Student: The target is a DUF1858 domain-containing protein from Paenibacillus: MNKTLDLTKTVFDLCATDPEIIRIMQSLGFEQIANPVLLNTAGRIMTIPRGAKARGIDMDVIMDTFEREGYHVIGKEGNRNE

The starting nanobody, numbered sequentially along its chain, is: QVQLVETGGGLVQPGGSLRLSCTASGFTISNKGLTWYRQAPGKQRELVAVINSDENNKNYTDSVRGRFTISRDNTKNMVYLQMNSLKPEDTAVYYCNVARVKSWGQGTQVTVSS

Backbone model:
Amino acid sequence: MNKTLDLTKTVFDLCATDPEIIRIMQSLGFEQIANPVLLNTAGRIMTIPRGAKARGIDMDVIMDTFEREGYHVIGKEGNRNE
Amino acid sequence: QVQLVETGGGLVQPGGSLRLSCTASGFTISNKGLTWYRQAPGKQRELVAVINSDENNKNYTDSVRGRFTISRDNTKNMVYLQMNSLKPEDTAVYYCNVARVKSWGQGTQVTVSS
């Protein structure tokens, strides 16, 4: 279990560490995440929970999808487990 | 108690259409995201389509974009997958899943063969 998704990190940091996150996020509706200009600008201040809220994408769907891809999801202390 | 039942699968020729249905019982779907997955023999289960609690927020894996449509009917507690222009590569068991709900249904077999 060597894959971790830390929800407190920025989208840029997550994708820089693990490019597979880009593919998974695109399948969830984050179409612009593969654009390196946007990743290097907006992605440096955006977290997955903030991006999900802005786009109306349910965090529970995101977490379930990453867990099915083998990720251990952490950093959800400020989120309700619902 | 919580249950998901998939129906609507079958055998069709390439280019054909099917409409899958998923009935949820033991909970309401109105505030939840719903996902269709599929699993072909010898392959991992893969995401096909997602519809969020905001039903206008939908997404699809690239291989089905433009051919499949996910929808929901919160009053009937159902989610649907309309599959058009079916290809042999779409052959799989299709499962619906609801975020936060840990159970899987039996799935419904879709077979696309000439």

Tutor: All structures and binding effects here are model predictions, so experiments might show something different.

Student: The first candidate has V50A and N52L in the binder's CDR2. The starting design has no reliable pose, so neither old residue has known contacts. Would this variant bind better or worse than that baseline?

Tutor: Worse, by prediction. It also lacks a reliable pose, so no contacts explain the drop.

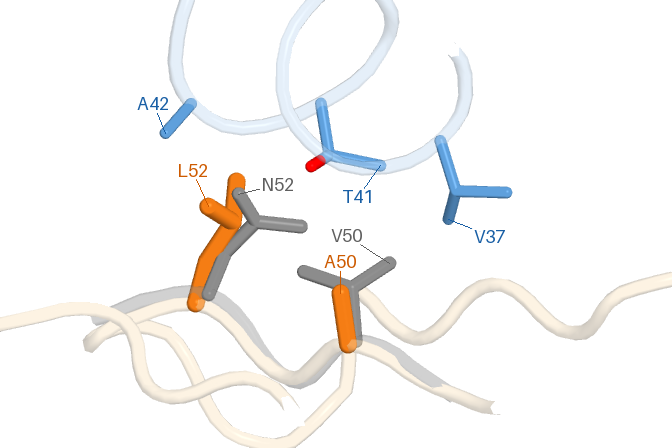
V50A and N52L near target V37, T41 and A42, with the old binder overlaid on the new pose, old side chains gray, new ones orange and target residues blue. Each close-up shows one of several predicted models, with close polar atoms joined by dashes; the text follows the consensus of the predictions, so the two can differ.

Student: If S53R and N59L were made in CDR2, again with no known contacts to lose, would binding suffer?

Tutor: Yes, predicted binding suffers. The placement is still uncertain, so I can offer no structural reason. The starting design stays.

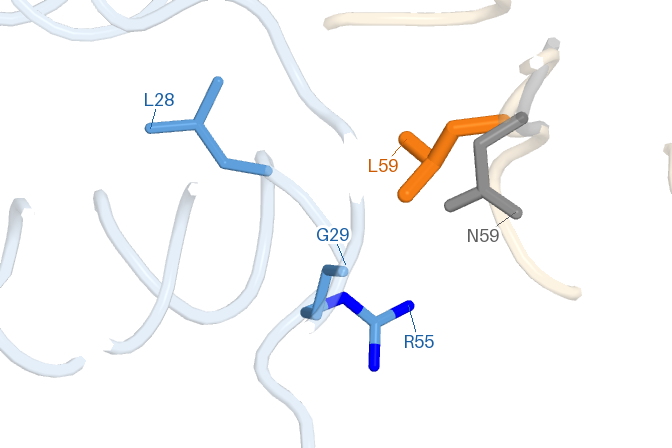
N59L near target L28, G29 and R55, with the old binder overlaid on the new pose.

Student: What's the verdict on G33R in CDR1 with N97D in CDR3? Neither old residue has an established partner.

Tutor: Unfavourable, with weaker predicted binding. Adding these charges yields no dependable pose, and their effects can't be separated.

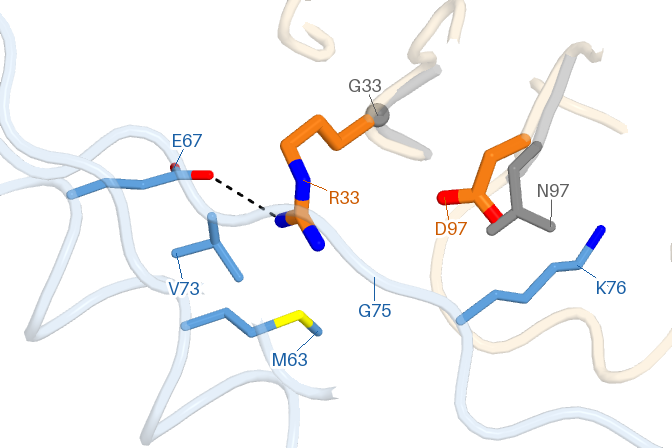
G33R and N97D near target M63, E67, V73, G75 and K76, with the old binder overlaid on the new pose.

Student: CDR3's A99 has no known contacts either. How would binding shift if the binder took on A99P?

Tutor: It is predicted to strengthen, and this becomes the baseline. A credible pose appears, with P99 resting against target D60, V61 and D64. Proline restricts the backbone, so it may hold CDR3 in a shape that fits this helix while its ring supplies a compact contact surface.

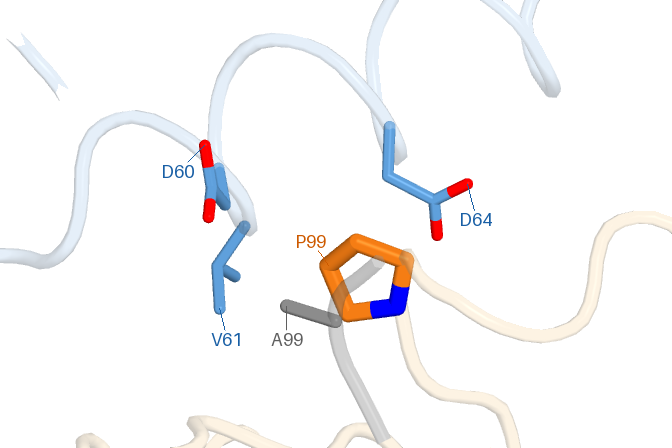
A99P beside target D60, V61 and D64.

Student: In that pose, binder V50 packs against target L28. Could you estimate whether V50Y strengthens, weakens or preserves binding?

Tutor: Weakens, by this estimate, and the pose becomes unreliable. Valine makes a small hydrophobic partner for leucine, and tyrosine is probably too bulky for the space. V50 stays.

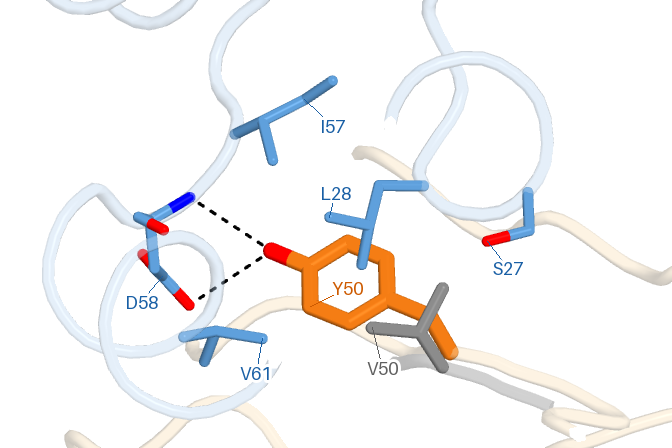
V50Y near target S27, L28, I57, D58 and V61.

Student: Binder V101 hydrogen-bonds through its backbone to target R68. Is V101L expected to enhance or reduce affinity?

Tutor: It's expected to reduce it. L101 keeps the backbone bond, so the contacts don't explain the loss. Valine's preference for an extended backbone might suit the loop better.

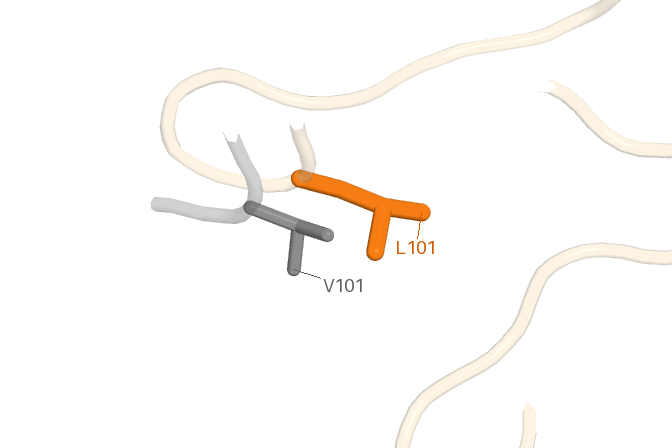
V101L, with no target residue near enough to draw.

Student: Binder N97 hydrogen-bonds to target R68 and lies against it. Would N97D, this time alone, bind better or worse than the baseline?

Tutor: Worse, in the prediction. D97 still lies against R68 and forms a salt bridge with it, while binder N57 gains contact with target G56. But the new negative charge sits close to target D64, and that repulsion plausibly outweighs the gains. Neutral asparagine engages the arginine without that cost.

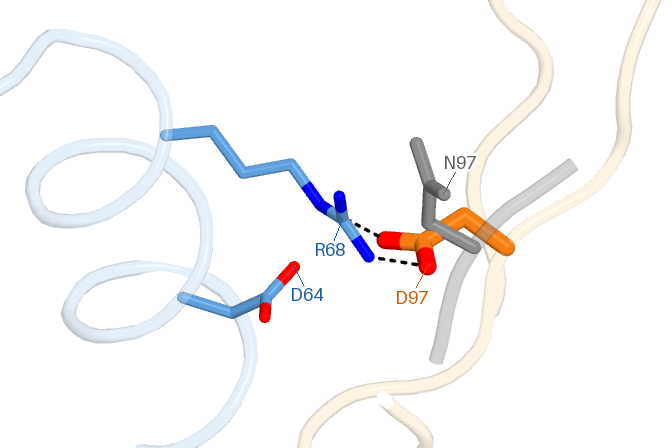
N97D beside target D64 and R68.

Student: Binder P99 rests on target D60, V61 and D64, and V101 has its backbone bond to target R68. If P99S and V101N were made, would binding suffer?

Tutor: Yes, the predicted loss is large, and no trustworthy pose remains. Losing proline's rigidity is a reasonable suspect, but this pair can't isolate it.

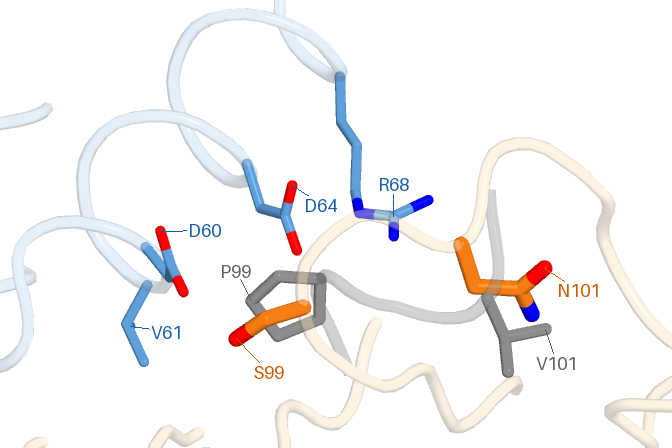
P99S and V101N near target D60, V61, D64 and R68.

Student: Binder K32 only grazes target D58, while binder N59 hydrogen-bonds to the backbone of target Q26 and packs against L28 and G29. What's the verdict on K32H with N59K?

Tutor: Very unfavourable, with much weaker predicted binding and no settled pose. N59 has more contacts to lose, and a long lysine may be unable to replace its short amide, though K32H could contribute too.

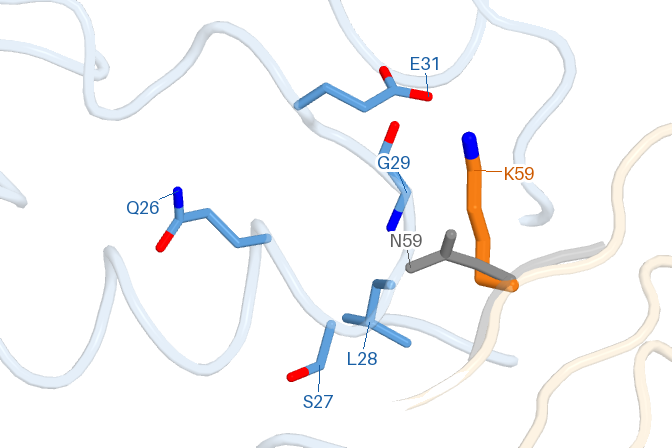
N59K near target Q26, S27, L28, G29 and E31, with the variant overlaid on the earlier pose.

Student: How would binding shift with P99N alone, replacing the ring that sits on target D60, V61 and D64?

Tutor: It is predicted to weaken sharply, and the pose is lost. This isolates position 99. Like the original alanine, asparagine fails to support a pose, which suggests that proline's constrained shape is what matters.

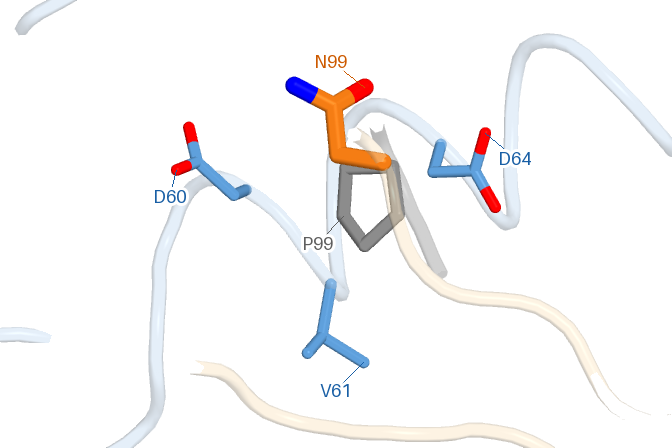
P99N near target D60, V61 and D64.

Student: What's your estimate for N97E with P99H? They replace the amide bonded to target R68 and that same proline against the helix.

Tutor: Binding weakens greatly, by this estimate, with no credible pose. The pair repeats two kinds of change already disfavoured separately, an acid at 97 and removal of the proline, so either or both could be responsible.

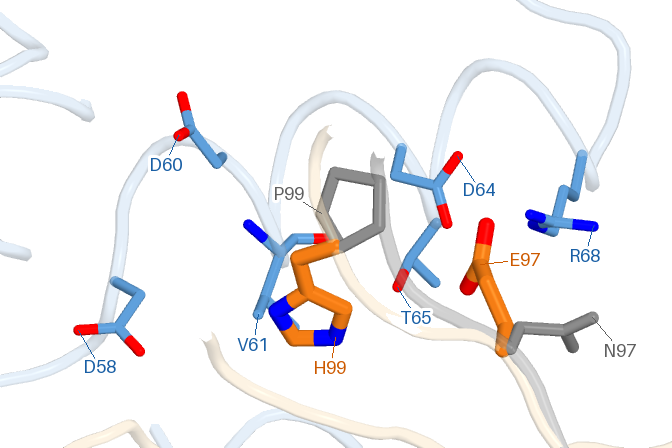
N97E and P99H near target D58, D60, V61, D64, T65 and R68, with the variant overlaid on the earlier pose.

Student: Binder N52 packs against target I57 and D58 and hydrogen-bonds to D58's backbone. Binder V98 bonds through its own backbone to target R68. Are N52G and V98R together expected to enhance or reduce affinity?

Tutor: They're expected to reduce it greatly, and the placement turns uncertain. Glycine removes a contacting side chain, and arginine brings bulk and positive charge near target R68. Either might be disruptive.

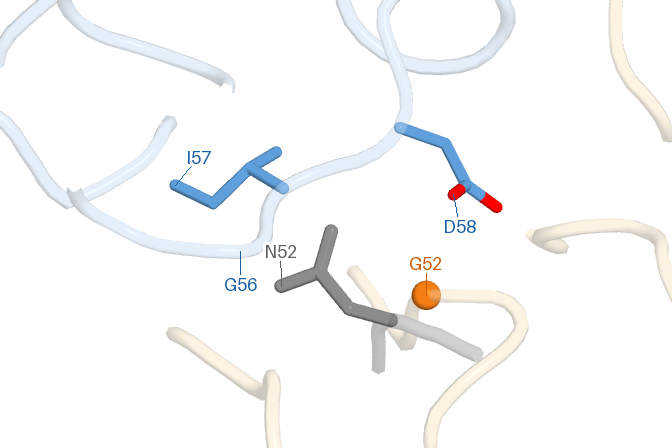
N52G near target G56, I57 and D58.

Student: Binder S53 hydrogen-bonds to target D58 through backbone and side chain, and binder K102 forms a salt bridge with target E67. Would S53R with K102R bind better or worse than the baseline?

Tutor: Worse, as modelled. R102 keeps the E67 bridge, and R53 keeps the backbone bond while adding packing and a salt bridge with D58. However, binder N52 trades its contacts with target I57 and D58 for a bond to target G56's backbone. That rearrangement may cost more than the new bridge provides.

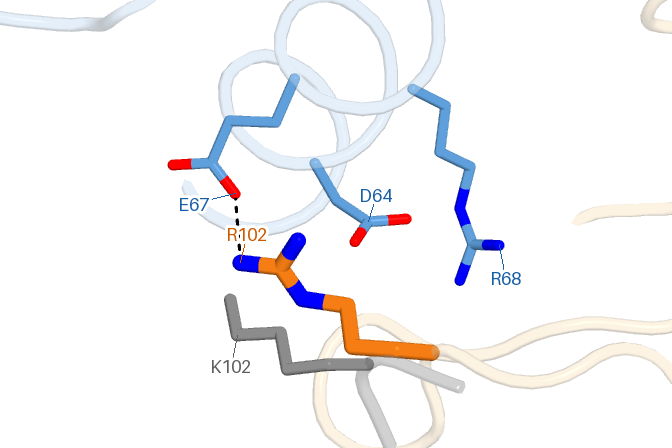
K102R beside target D64, E67 and R68.

Student: Binder L34 just brushes target V61, and S53 has those bonds to target D58. If L34V and S53T were made, would binding suffer?

Tutor: Yes, predicted binding suffers, and the pose is no longer dependable. Both mutations add branching next to the backbone, which might disturb the loops, but no contacts confirm that.

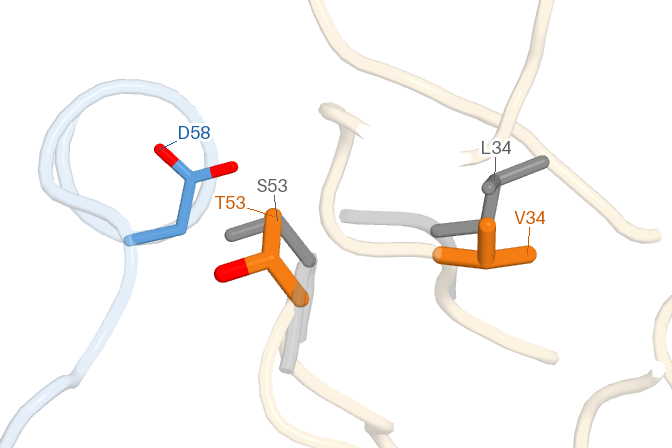
L34V and S53T, shown with target D58.

Student: What's the verdict on N52Y with R100N? Binder N52 contacts target I57 and D58, including D58's backbone, while binder R100 has no consistent partner.

Tutor: Favourable: predicted binding improves, and both mutations enter the baseline. Y52 lies against target I57, D58 and V61 and hydrogen-bonds to the backbone of target L28. N100 has no consistent partner either, and binder L47 loses contact with target S27. The ring plausibly covers hydrophobic surface while its hydroxyl anchors it, although R100N may share the credit.

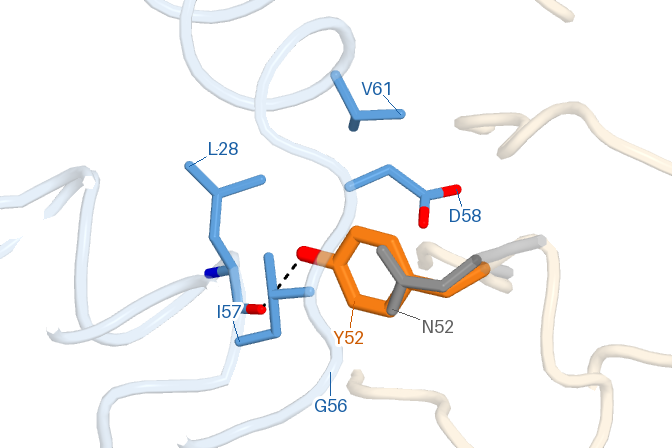
N52Y beside target L28, G56, I57, D58 and V61.

Student: How would binding shift with Y52F and P99N? They remove the hydroxyl bonded to target L28 and the proline on target D60, V61 and D64.

Tutor: It is predicted to weaken greatly, leaving no reliable pose. P99N alone does that in the earlier baseline, so this says little about the hydroxyl.

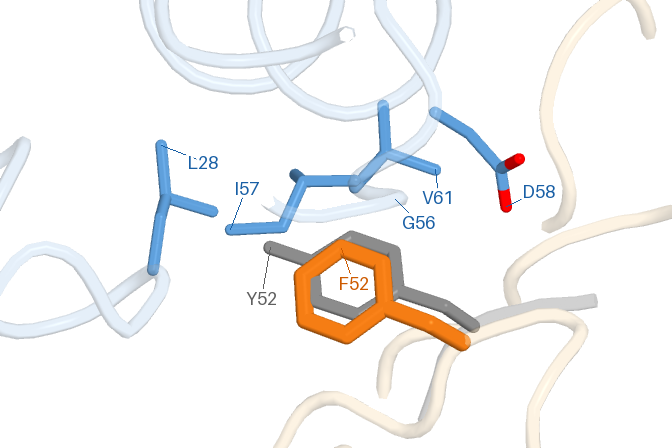
Y52F near target L28, G56, I57, D58 and V61.

Student: Binder S53 still bonds to target D58, and binder N57 hydrogen-bonds to the backbones of target R55 and G56. Could you estimate whether S53K with N57V strengthens, weakens or preserves binding?

Tutor: Strengthens, by this estimate, so both carry forward. K53 keeps the backbone bond and lies along D58, V57 only skims target R55, G56 and I57, and binder L47 regains target S27. Lysine may suit the acidic surroundings, though no salt bridge appears. Since arginine at 53 belongs to a weaker candidate, positive charge is no guarantee, and neither mutation can take sole credit.

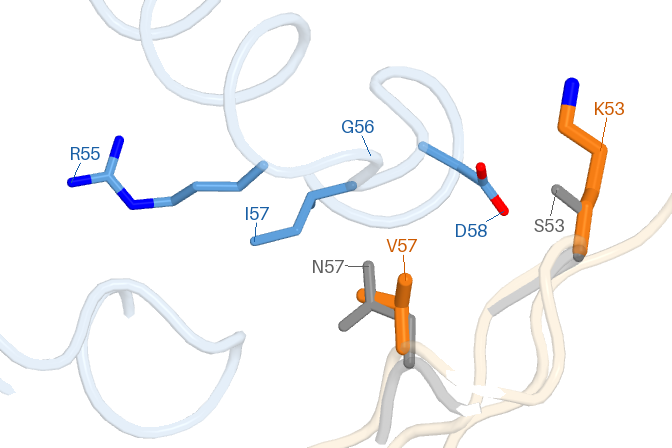
S53K and N57V beside target R55, G56, I57 and D58.

Student: Binder Y52 bonds to target L28's backbone and covers I57, D58 and V61, while V98 has its backbone bond to target R68. Are Y52F and V98N together expected to enhance or reduce affinity?

Tutor: They're expected to reduce it greatly. F52 keeps the packing but loses the hydrogen bond, N98 keeps its backbone bond, and binder R65 gains a salt bridge with target E31. The missing hydroxyl is the visible loss, but a polar residue at 98 could also unsettle CDR3.

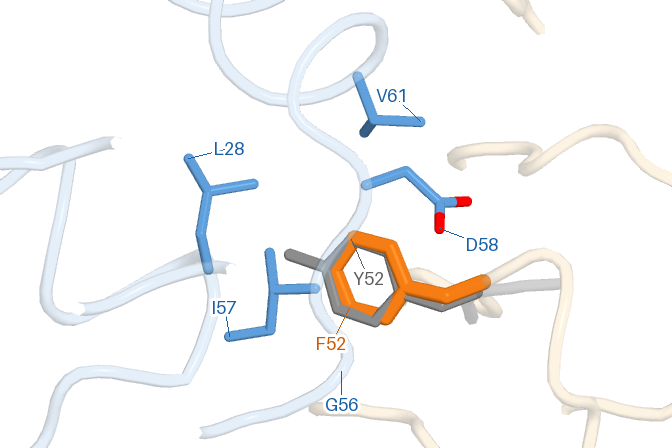
Y52F beside target L28, G56, I57, D58 and V61.

Student: Which design comes out best overall?

Tutor: The one carrying N52Y, S53K, N57V, A99P and R100N. It has a confident modelled interface and far better predicted binding than the start: QVQLVETGGGLVQPGGSLRLSCTASGFTISNKGLTWYRQAPGKQRELVAVIYKDENVKNYTDSVRGRFTISRDNTKNMVYLQMNSLKPEDTAVYYCNVPNVKSWGQGTQVTVSS

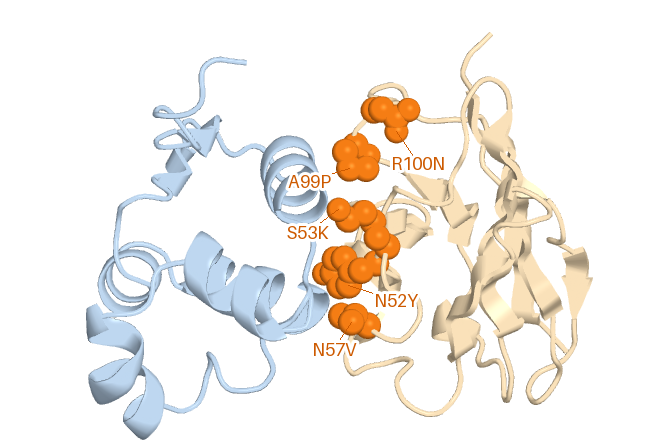
The final complex, with the target pale blue, the binder pale orange and side chains that differ from the start as orange spheres.

Student: So what does this target want from a binder?

Tutor: The predictions favour a rigid proline at binder position 99, against target D60, V61 and D64. Nearby, target R68 is a hub, held by the backbones of binder V98, V101 and K102, the neutral amide of N97, and packing from framework Y37 and W104. Binder K102 also supplies a positive charge for target D64 and E67.

Around CDR2, they favour compact hydrophobic V50 against target L28, with framework L47 on target S27 and N59's amide bonding to the backbones of target Q26 and S27. Tyrosine at 52 covers target I57, D58 and V61 and bonds to L28's backbone, while lysine at 53 lies along D58. Those last two choices are supported only in combination with other mutations.

The predictions argue against replacing P99, putting an acid at 97 near target D64, or enlarging V50 to tyrosine or V101 to leucine. Treat removal of Y52's hydroxyl cautiously, and don't count on an extra salt bridge, since several candidates gain one and still have weaker predicted binding.